# Mutations in a nanobody directed at a thioredoxin family protein

The target is a thioredoxin family protein from Desulfobulbaceae.

Target sequence: MALKLELFSSPACGKCDQVKKKLQKIADQSEGAIEFTVVNILQEMDYALKLGVLSTPAIAVNGKTAAFGLPDMEELEKILADHLTGGVE

Starting nanobody, numbered sequentially along the chain: QVQLVETGGGLVQAGGSLRLSCAASGNTSRIFVMGWYRQAPGKQRELVAAITRGGRINYADSVQGRFTISRDNAKNAVYLQMNSLTPEDTAVYFCNAIARSPYDPDMLEFYWGQGTQVTVSS

The two are predicted to dock like this:
């Protein structure tokens, strides 16, 4: 039941490294509650297009696109709380 | 910084009950979710129960109906009442708190207790 975070990146993405470092730090301290991966859109173009990813950086949460760039902490807080507490229940 | 201290673990026979407690201290005002996780030998840490500051609750499917999480906001404490225990519940149980960082508005902080062993014998 880990929250799955995917960062869509490309070689031309000037801000992707900064976003990657912040999300990696959050995932590292979560002890497995957050599963973080980086998706290179040049290698996974069909997957990125399926999710509607048109530019980088982009973030998908549990396989659905959420936000561009650095996550708004209020959004991430809400997403994480909803994930941990079921959201739809 | 937030410190979490768990108490209440131990050895119990199958069908028995235990109540775990977790006290949070330090800069607790930024916590938005608390919960319990468990980790059995050779397994990944898994969510058992979570509760938001506003009182919304979720349980893992495997404990639904047997475990109850509750929170005392005044004491910054969470509790896990565990009933109808089985050997499959044997694990180290960790209290968890998630807070916004007081130092970097773009960061979250995960806090973990040291863990308390729960052992359920058949």
């Amino acid at each position: 039941m880990a929250l799955k975070l995917e960062l869509f990146s490309s070689p031309a993405c000037g801000k992707c490294d900064q976003v990657k470092k912040k999300l990696q730090k959050i995932a590292d301290q979560s002890e497995g509650a957050i599963e973080f991966t980086v998706v290179n859109i040049l290698q996974e173009m069909d997957y990125a297009l399926k999710l509607g990813v048109l530019s980088t950086p982009a973030i998908a949460v549990n396989g659905k696109t959420a936000a561009f760039g650095l996550p708004d902490m209020e959004e991430l807080e809400k997403i994480l709380a909803d994930h941990l507490t079921g959201g739809v229940e | 910084q937030v410190q979490l201290v768990e108490t209440g673990g131990g050895l119990v026979q199958a069908g028995g009950s235990l109540r775990l407690s977790c006290a949070a201290s330090g800069n607790t005002s930024r916590i938005f979710v608390m919960g319990w996780y468990r980790q059995a030998p050779g397994k990944q840490r898994e969510l058992v129960a979570a509760i938001t500051r506003g009182g919304r609750i979720n349980y893992a499917d495997s404990v639904q109906g047997r475990f109850t999480i509750s929170r005392d906001n005044a004491k910054n404490a969470v509790y896990l009442q565990m009933n109808s225990l089985t050997p499959e519940d044997t694990a180290v149980y960790f209290c968890n708190a998630i807070a916004r960082s007081p130092y970097d508005p773009d960061m979250l902080e995960f806090y973990w207790g040291q863990g308390t062993q729960v052992t359920v014998s058949s």

All structures and binding outcomes described here are computed predictions, not measurements.

## N58->Y

The mutation N58->Y in CDR2 leaves predicted binding about unchanged from the template, the best design so far, which is initially the starting nanobody. N58 hydrogen-bonds to the backbone of target L84 and rests against T85. The tyrosine mutant docks differently, with Y58 against target P11 and L42, so the similar outcome does not show that tyrosine suits the original site. The template keeps N58.

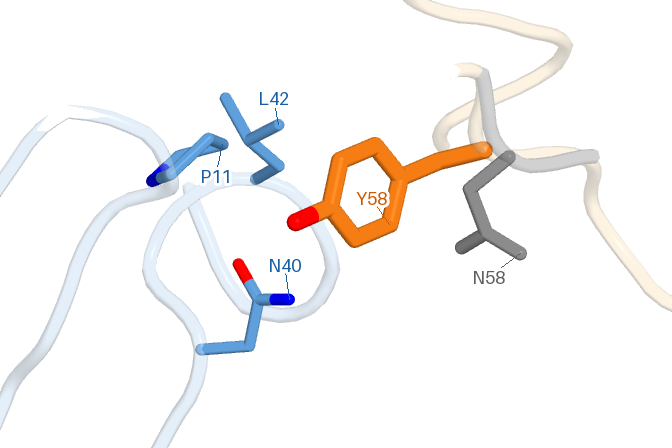
N58->Y with the old binder laid onto the new pose, showing the old side chain in gray, the new in orange and target P11, N40 and L42 in blue. Only one of the repeated predictions is pictured each time, with dashes for its possible hydrogen bonds; the description keeps to bonds found in a majority of the models.

## R100->Q

With R100->Q in CDR3, predicted binding is greatly reduced. The arginine lies against target M73 and E77 and forms a salt bridge with the latter. Neutral glutamine cannot keep that charge pairing, which may explain why the mutant has no reliable docking arrangement. R100 stays.

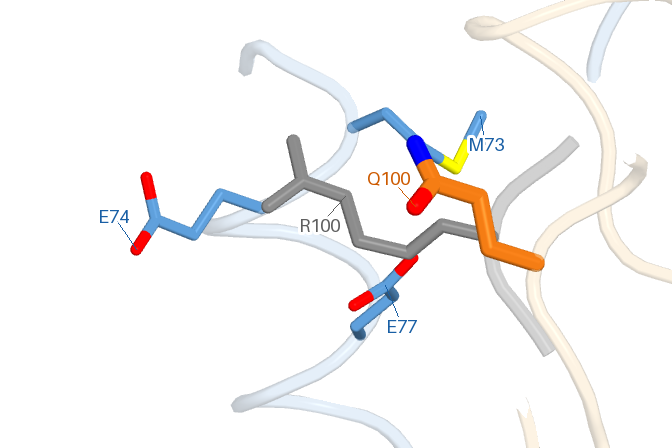
R100->Q beside target M73, E74 and E77.

## F32->R

The CDR1 mutant F32->R comes out far behind in the prediction and is dropped. F32 covers target E77 and A81. Although arginine could in principle pair with the glutamate, no dependable complex emerges, suggesting that the flat, nonpolar ring serves this helical surface better than a flexible, charged chain.

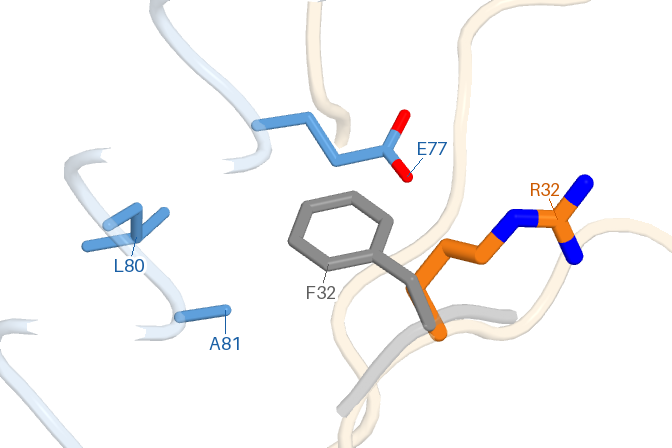
F32->R laid onto the earlier design's pose, near target E77, L80 and A81.

## R100->E

R100->E is predicted to destabilize the complex severely. It replaces the salt-bridge partner of target E77 with a like charge, and the mutant cannot be placed with confidence. Repulsion may contribute, but since glutamine also fares very poorly, losing arginine may be explanation enough. The template is retained.

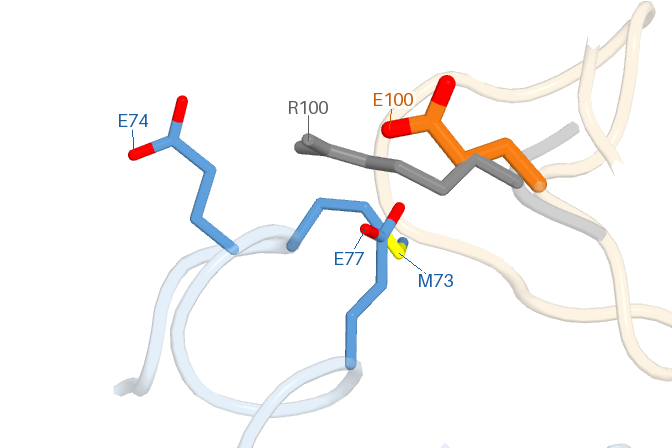
R100->E with target M73, E74 and E77.

## I98->L

The predicted effect of I98->L in CDR3 is negative. I98 makes a hydrophobic contact with target L80, whereas the mutant's placement is uncertain. Leucine has the same size but branches farther from the backbone, so shape may matter here. I98 is kept.

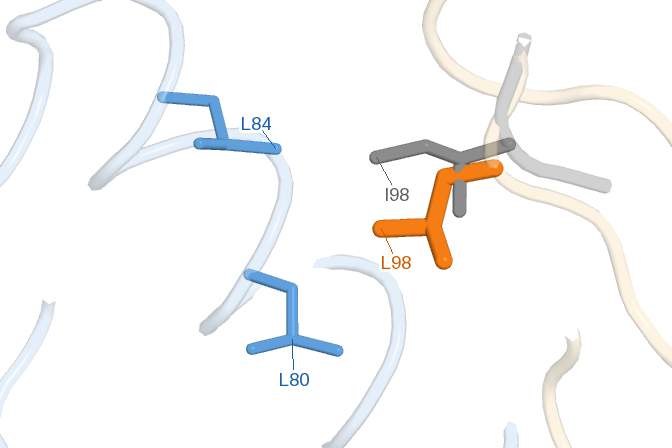
I98->L near target L80 and L84.

## F32->I and R56->S

Together, F32->I and R56->S are expected to hurt binding, and neither is adopted. In the template, F32 lies on target E77 and A81, while R56 in CDR2 touches T85 and forms a salt bridge with D82. The mutant gives up both the ring and the charge and lacks a trustworthy pose. Either loss could be responsible.

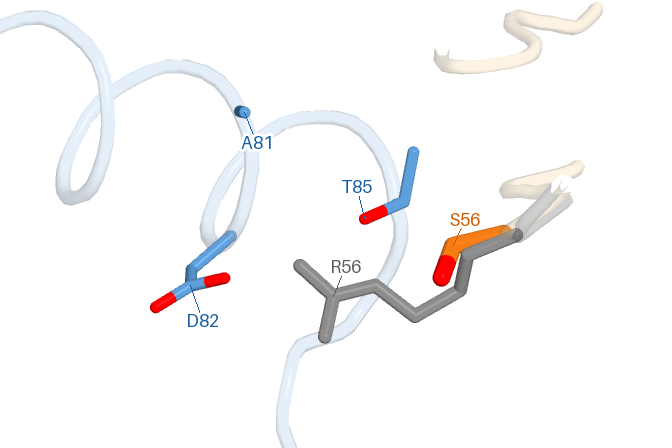
R56->S laid onto the earlier design's pose, near target A81, D82 and T85.

## D104->L and F110->I

Predicted binding falls sharply with the CDR3 pair D104->L and F110->I. D104 only grazes target K22, but F110 nestles among Q29, S30, I34 and L80 and hydrogen-bonds to Q29 through its backbone. No convincing complex is found. The smaller isoleucine may underfill that site, although the mutations are not tested separately. Both are discarded.

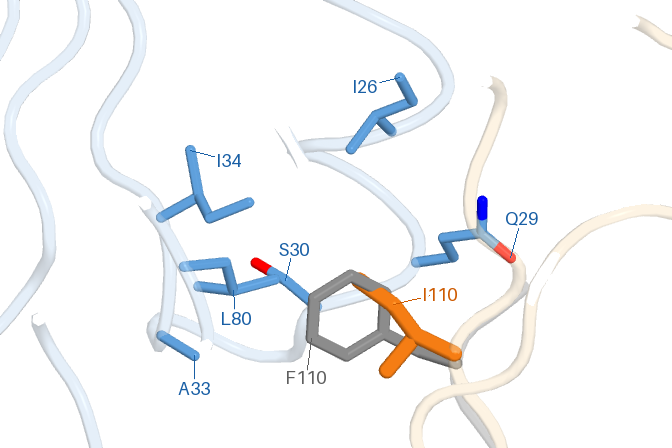
F110->I laid onto the earlier design's pose, among target I26, Q29, S30, A33, I34 and L80.

## I51->Y and L108->I

The mutant combining I51->Y and L108->I comes out ahead in the prediction and becomes the template. Position 51 in CDR2 makes no lasting target contact with either side chain. In CDR3, L108 touches target L76 and forms a backbone hydrogen bond to Q29; I108 gives up that bond but meets I26, L76 and E77. Binder N58 also gains contact with target L84, while binder F32 loses A81. Broader packing by isoleucine is a plausible cause, but an indirect contribution from Y51 cannot be excluded.

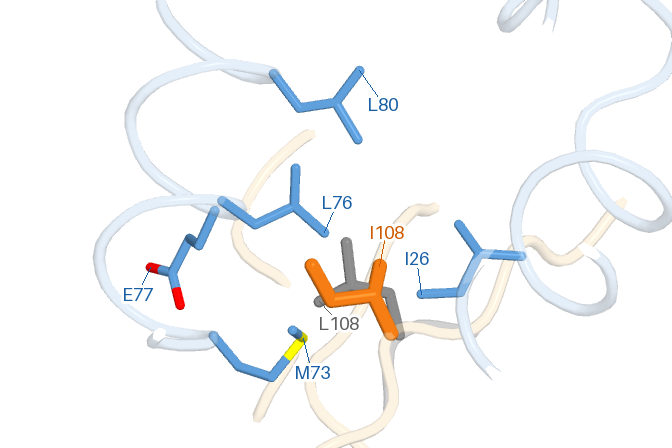
L108->I among target I26, M73, L76, E77 and L80.

## T52->D

T52->D in CDR2 is predicted to stabilize the complex and is carried forward. Threonine simply rests against target T85. Aspartate keeps that contact and adds a hydrogen bond, probably because its carboxylate is a good acceptor. Binder R56 also settles against target D82, and contact with target L80 passes from binder I98 and F110 to I108, so wider adjustments may contribute.

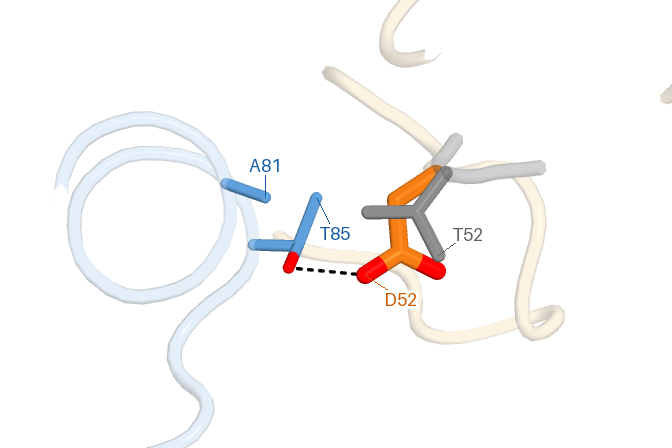
T52->D beside target A81 and T85.

## N58->T and I108->L

Combining N58->T with the reversion I108->L has a strongly negative predicted effect. The template's N58 hydrogen-bonds to the backbone of target L84 and touches L84 and T85, while I108 lies across L76, E77 and L80. The mutant has no reliable placement. Threonine may be too short for the bond, and leucine may fit less closely, but the two effects cannot be separated. The template stands.

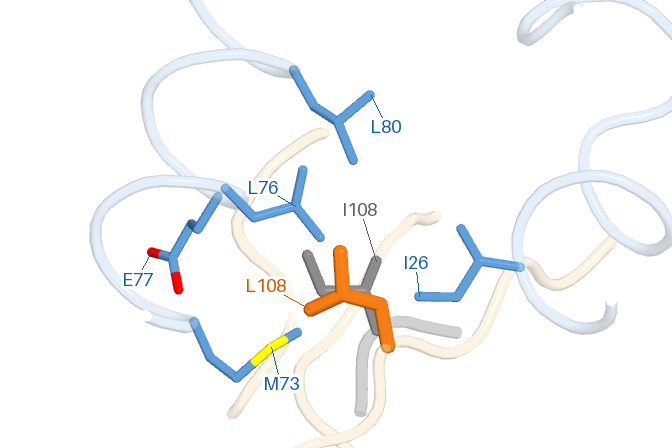
I108->L with target I26, M73, L76, E77 and L80.

## R100->V

R100->V reduces predicted binding and is set aside. Where arginine reaches target M73 and pairs with E77, valine merely brushes E77. A short, nonpolar side chain apparently offers neither the reach nor the charge that this site favors.

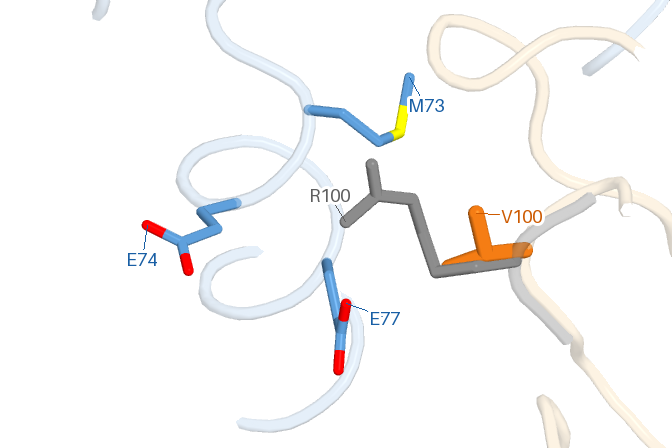
R100->V near target M73, E74 and E77.

## P105->T

Predicted binding is improved by P105->T in CDR3, which joins the template. Proline makes only marginal contact with target M73, and threonine is similarly peripheral at K22, so direct contacts do not explain the gain. The neighboring binder residue D106, however, acquires a backbone hydrogen bond to K22. Removing proline's constraint may let the loop adopt a more suitable shape.

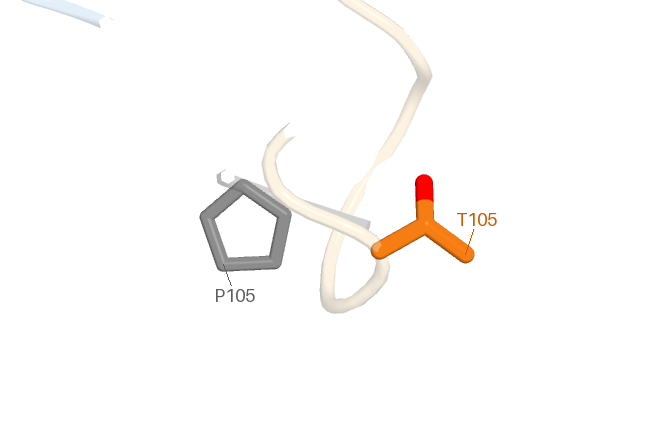
P105->T with the old binder laid onto the new pose and no target residue close enough to be drawn.

## R100->Q

On the current template, R100->Q comes out behind in the prediction, though less severely than on the starting nanobody. Glutamine still touches target M73, but a hydrogen bond to E77 replaces the salt bridge, and binder D106 loses its backbone bond to K22. A neutral polar group seems only a partial substitute, and R100 remains.

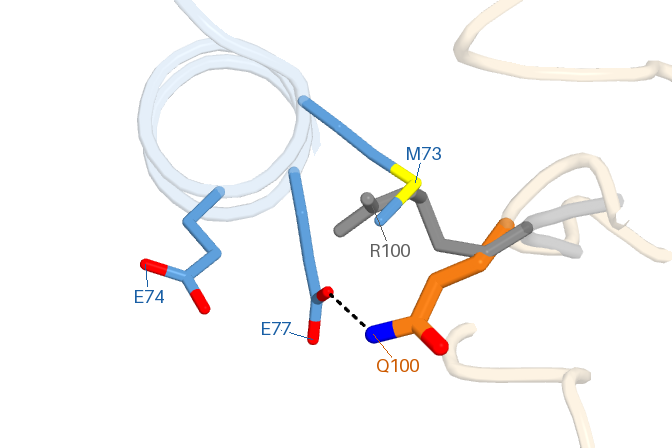
R100->Q alongside target M73, E74 and E77.

## A50->W

A50->W in CDR2 is expected to hurt binding considerably. Alanine's methyl group sits against target L84, and the tryptophan mutant yields no credible docking arrangement. The surfaces probably approach too closely here to admit a large ring. The template keeps alanine.

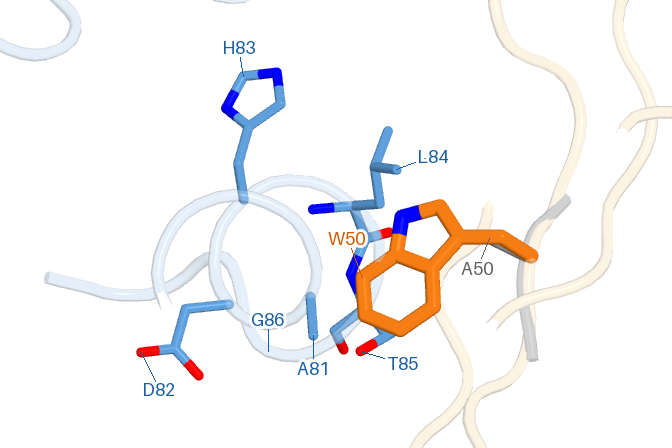
A50->W laid onto the earlier design's pose, beside target residues A81 through G86.

## V33->L and R100->Q

The pairing of V33->L in CDR1 with R100->Q falls far behind in the prediction and is not kept. V33 touches target A81, and leucine extends to L84 and T85 as well. Q100 again trades the E77 salt bridge for a hydrogen bond. Binder R56 loses its packing against target D82, and binder I108 loses M73. Because R100->Q alone costs less on this template, leucine appears to add a penalty despite its extra contacts, perhaps by crowding the interface.

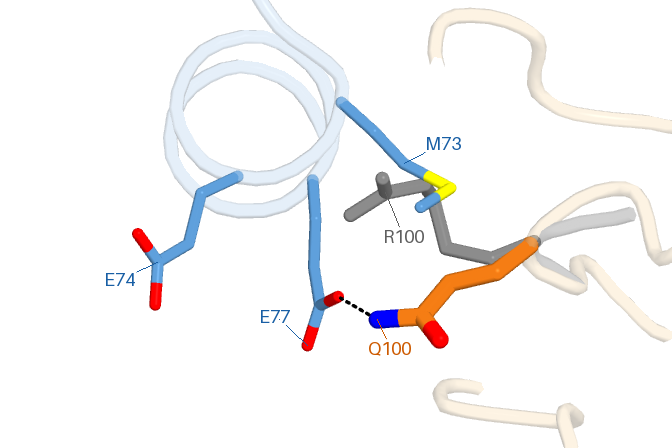
R100->Q in the double mutant, near target M73, E74 and E77.

## F32->R and M107->I

F32->R together with M107->I is predicted to destabilize the complex markedly, leaving the template in place. F32 now covers target E77 and L80, and M107 in CDR3 stretches along K22, K25 and I26. The mutant's position on the target is uncertain. F32->R alone carries a large penalty on the starting nanobody and could account for this result, so the effect of M107->I is unknown.

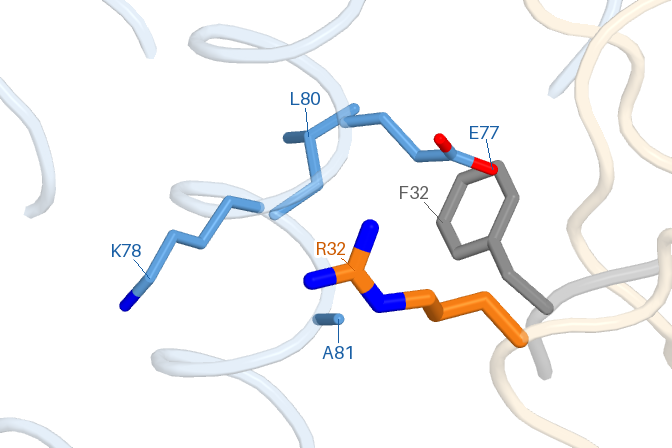
F32->R near target E77, K78, L80 and A81.

## The resulting design

The best design overall carries I51->Y, T52->D, P105->T and L108->I. It comes out far ahead of the starting nanobody in the prediction, and its interface is modelled with confidence.

Final sequence: QVQLVETGGGLVQAGGSLRLSCAASGNTSRIFVMGWYRQAPGKQRELVAAYDRGGRINYADSVQGRFTISRDNAKNAVYLQMNSLTPEDTAVYFCNAIARSPYDTDMIEFYWGQGTQVTVSS

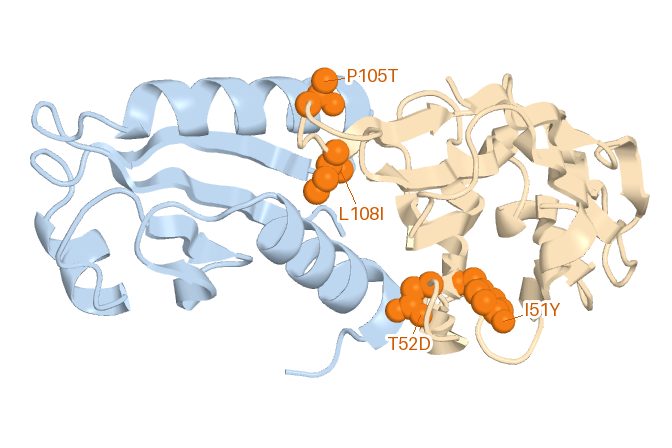
The whole final complex, with the target in pale blue, the binder in pale orange and side chains that differ from the start as orange spheres.

## What the target asks of a binder

The predictions favor nonpolar side chains against two helical stretches of the target. Binder I108 spans target I26, M73, L76, E77 and L80, flanked by binder M107 on K22, K25 and I26, and by binder F110 on I26, Q29, S30 and I34. The ring of binder F32 covers target E77 and L80. Isoleucine is preferred to leucine at binder position 98, and small residues at 33 and 50 suit target A81 and L84.

Positive charges meet the target's acidic residues. Binder R100, which fares better than glutamine, glutamate or valine, pairs with target E77, as does binder R53. Binder R56 pairs with target D82, and framework R45 with target E31, although these three other arginines are never mutated alone.

Hydrogen bonds complete the modelled interface: binder D52 to target T85, binder N58 to the L84 backbone, binder F110 and W112 to Q29, and binder D106 to K22, apparently helped by threonine in place of proline at 105.

The predictions argue against removing the positive charge at binder position 100, placing arginine at 32, or adding bulk at 50 and probably 33. On this surface, a side chain that touches more of the target does not necessarily improve predicted binding.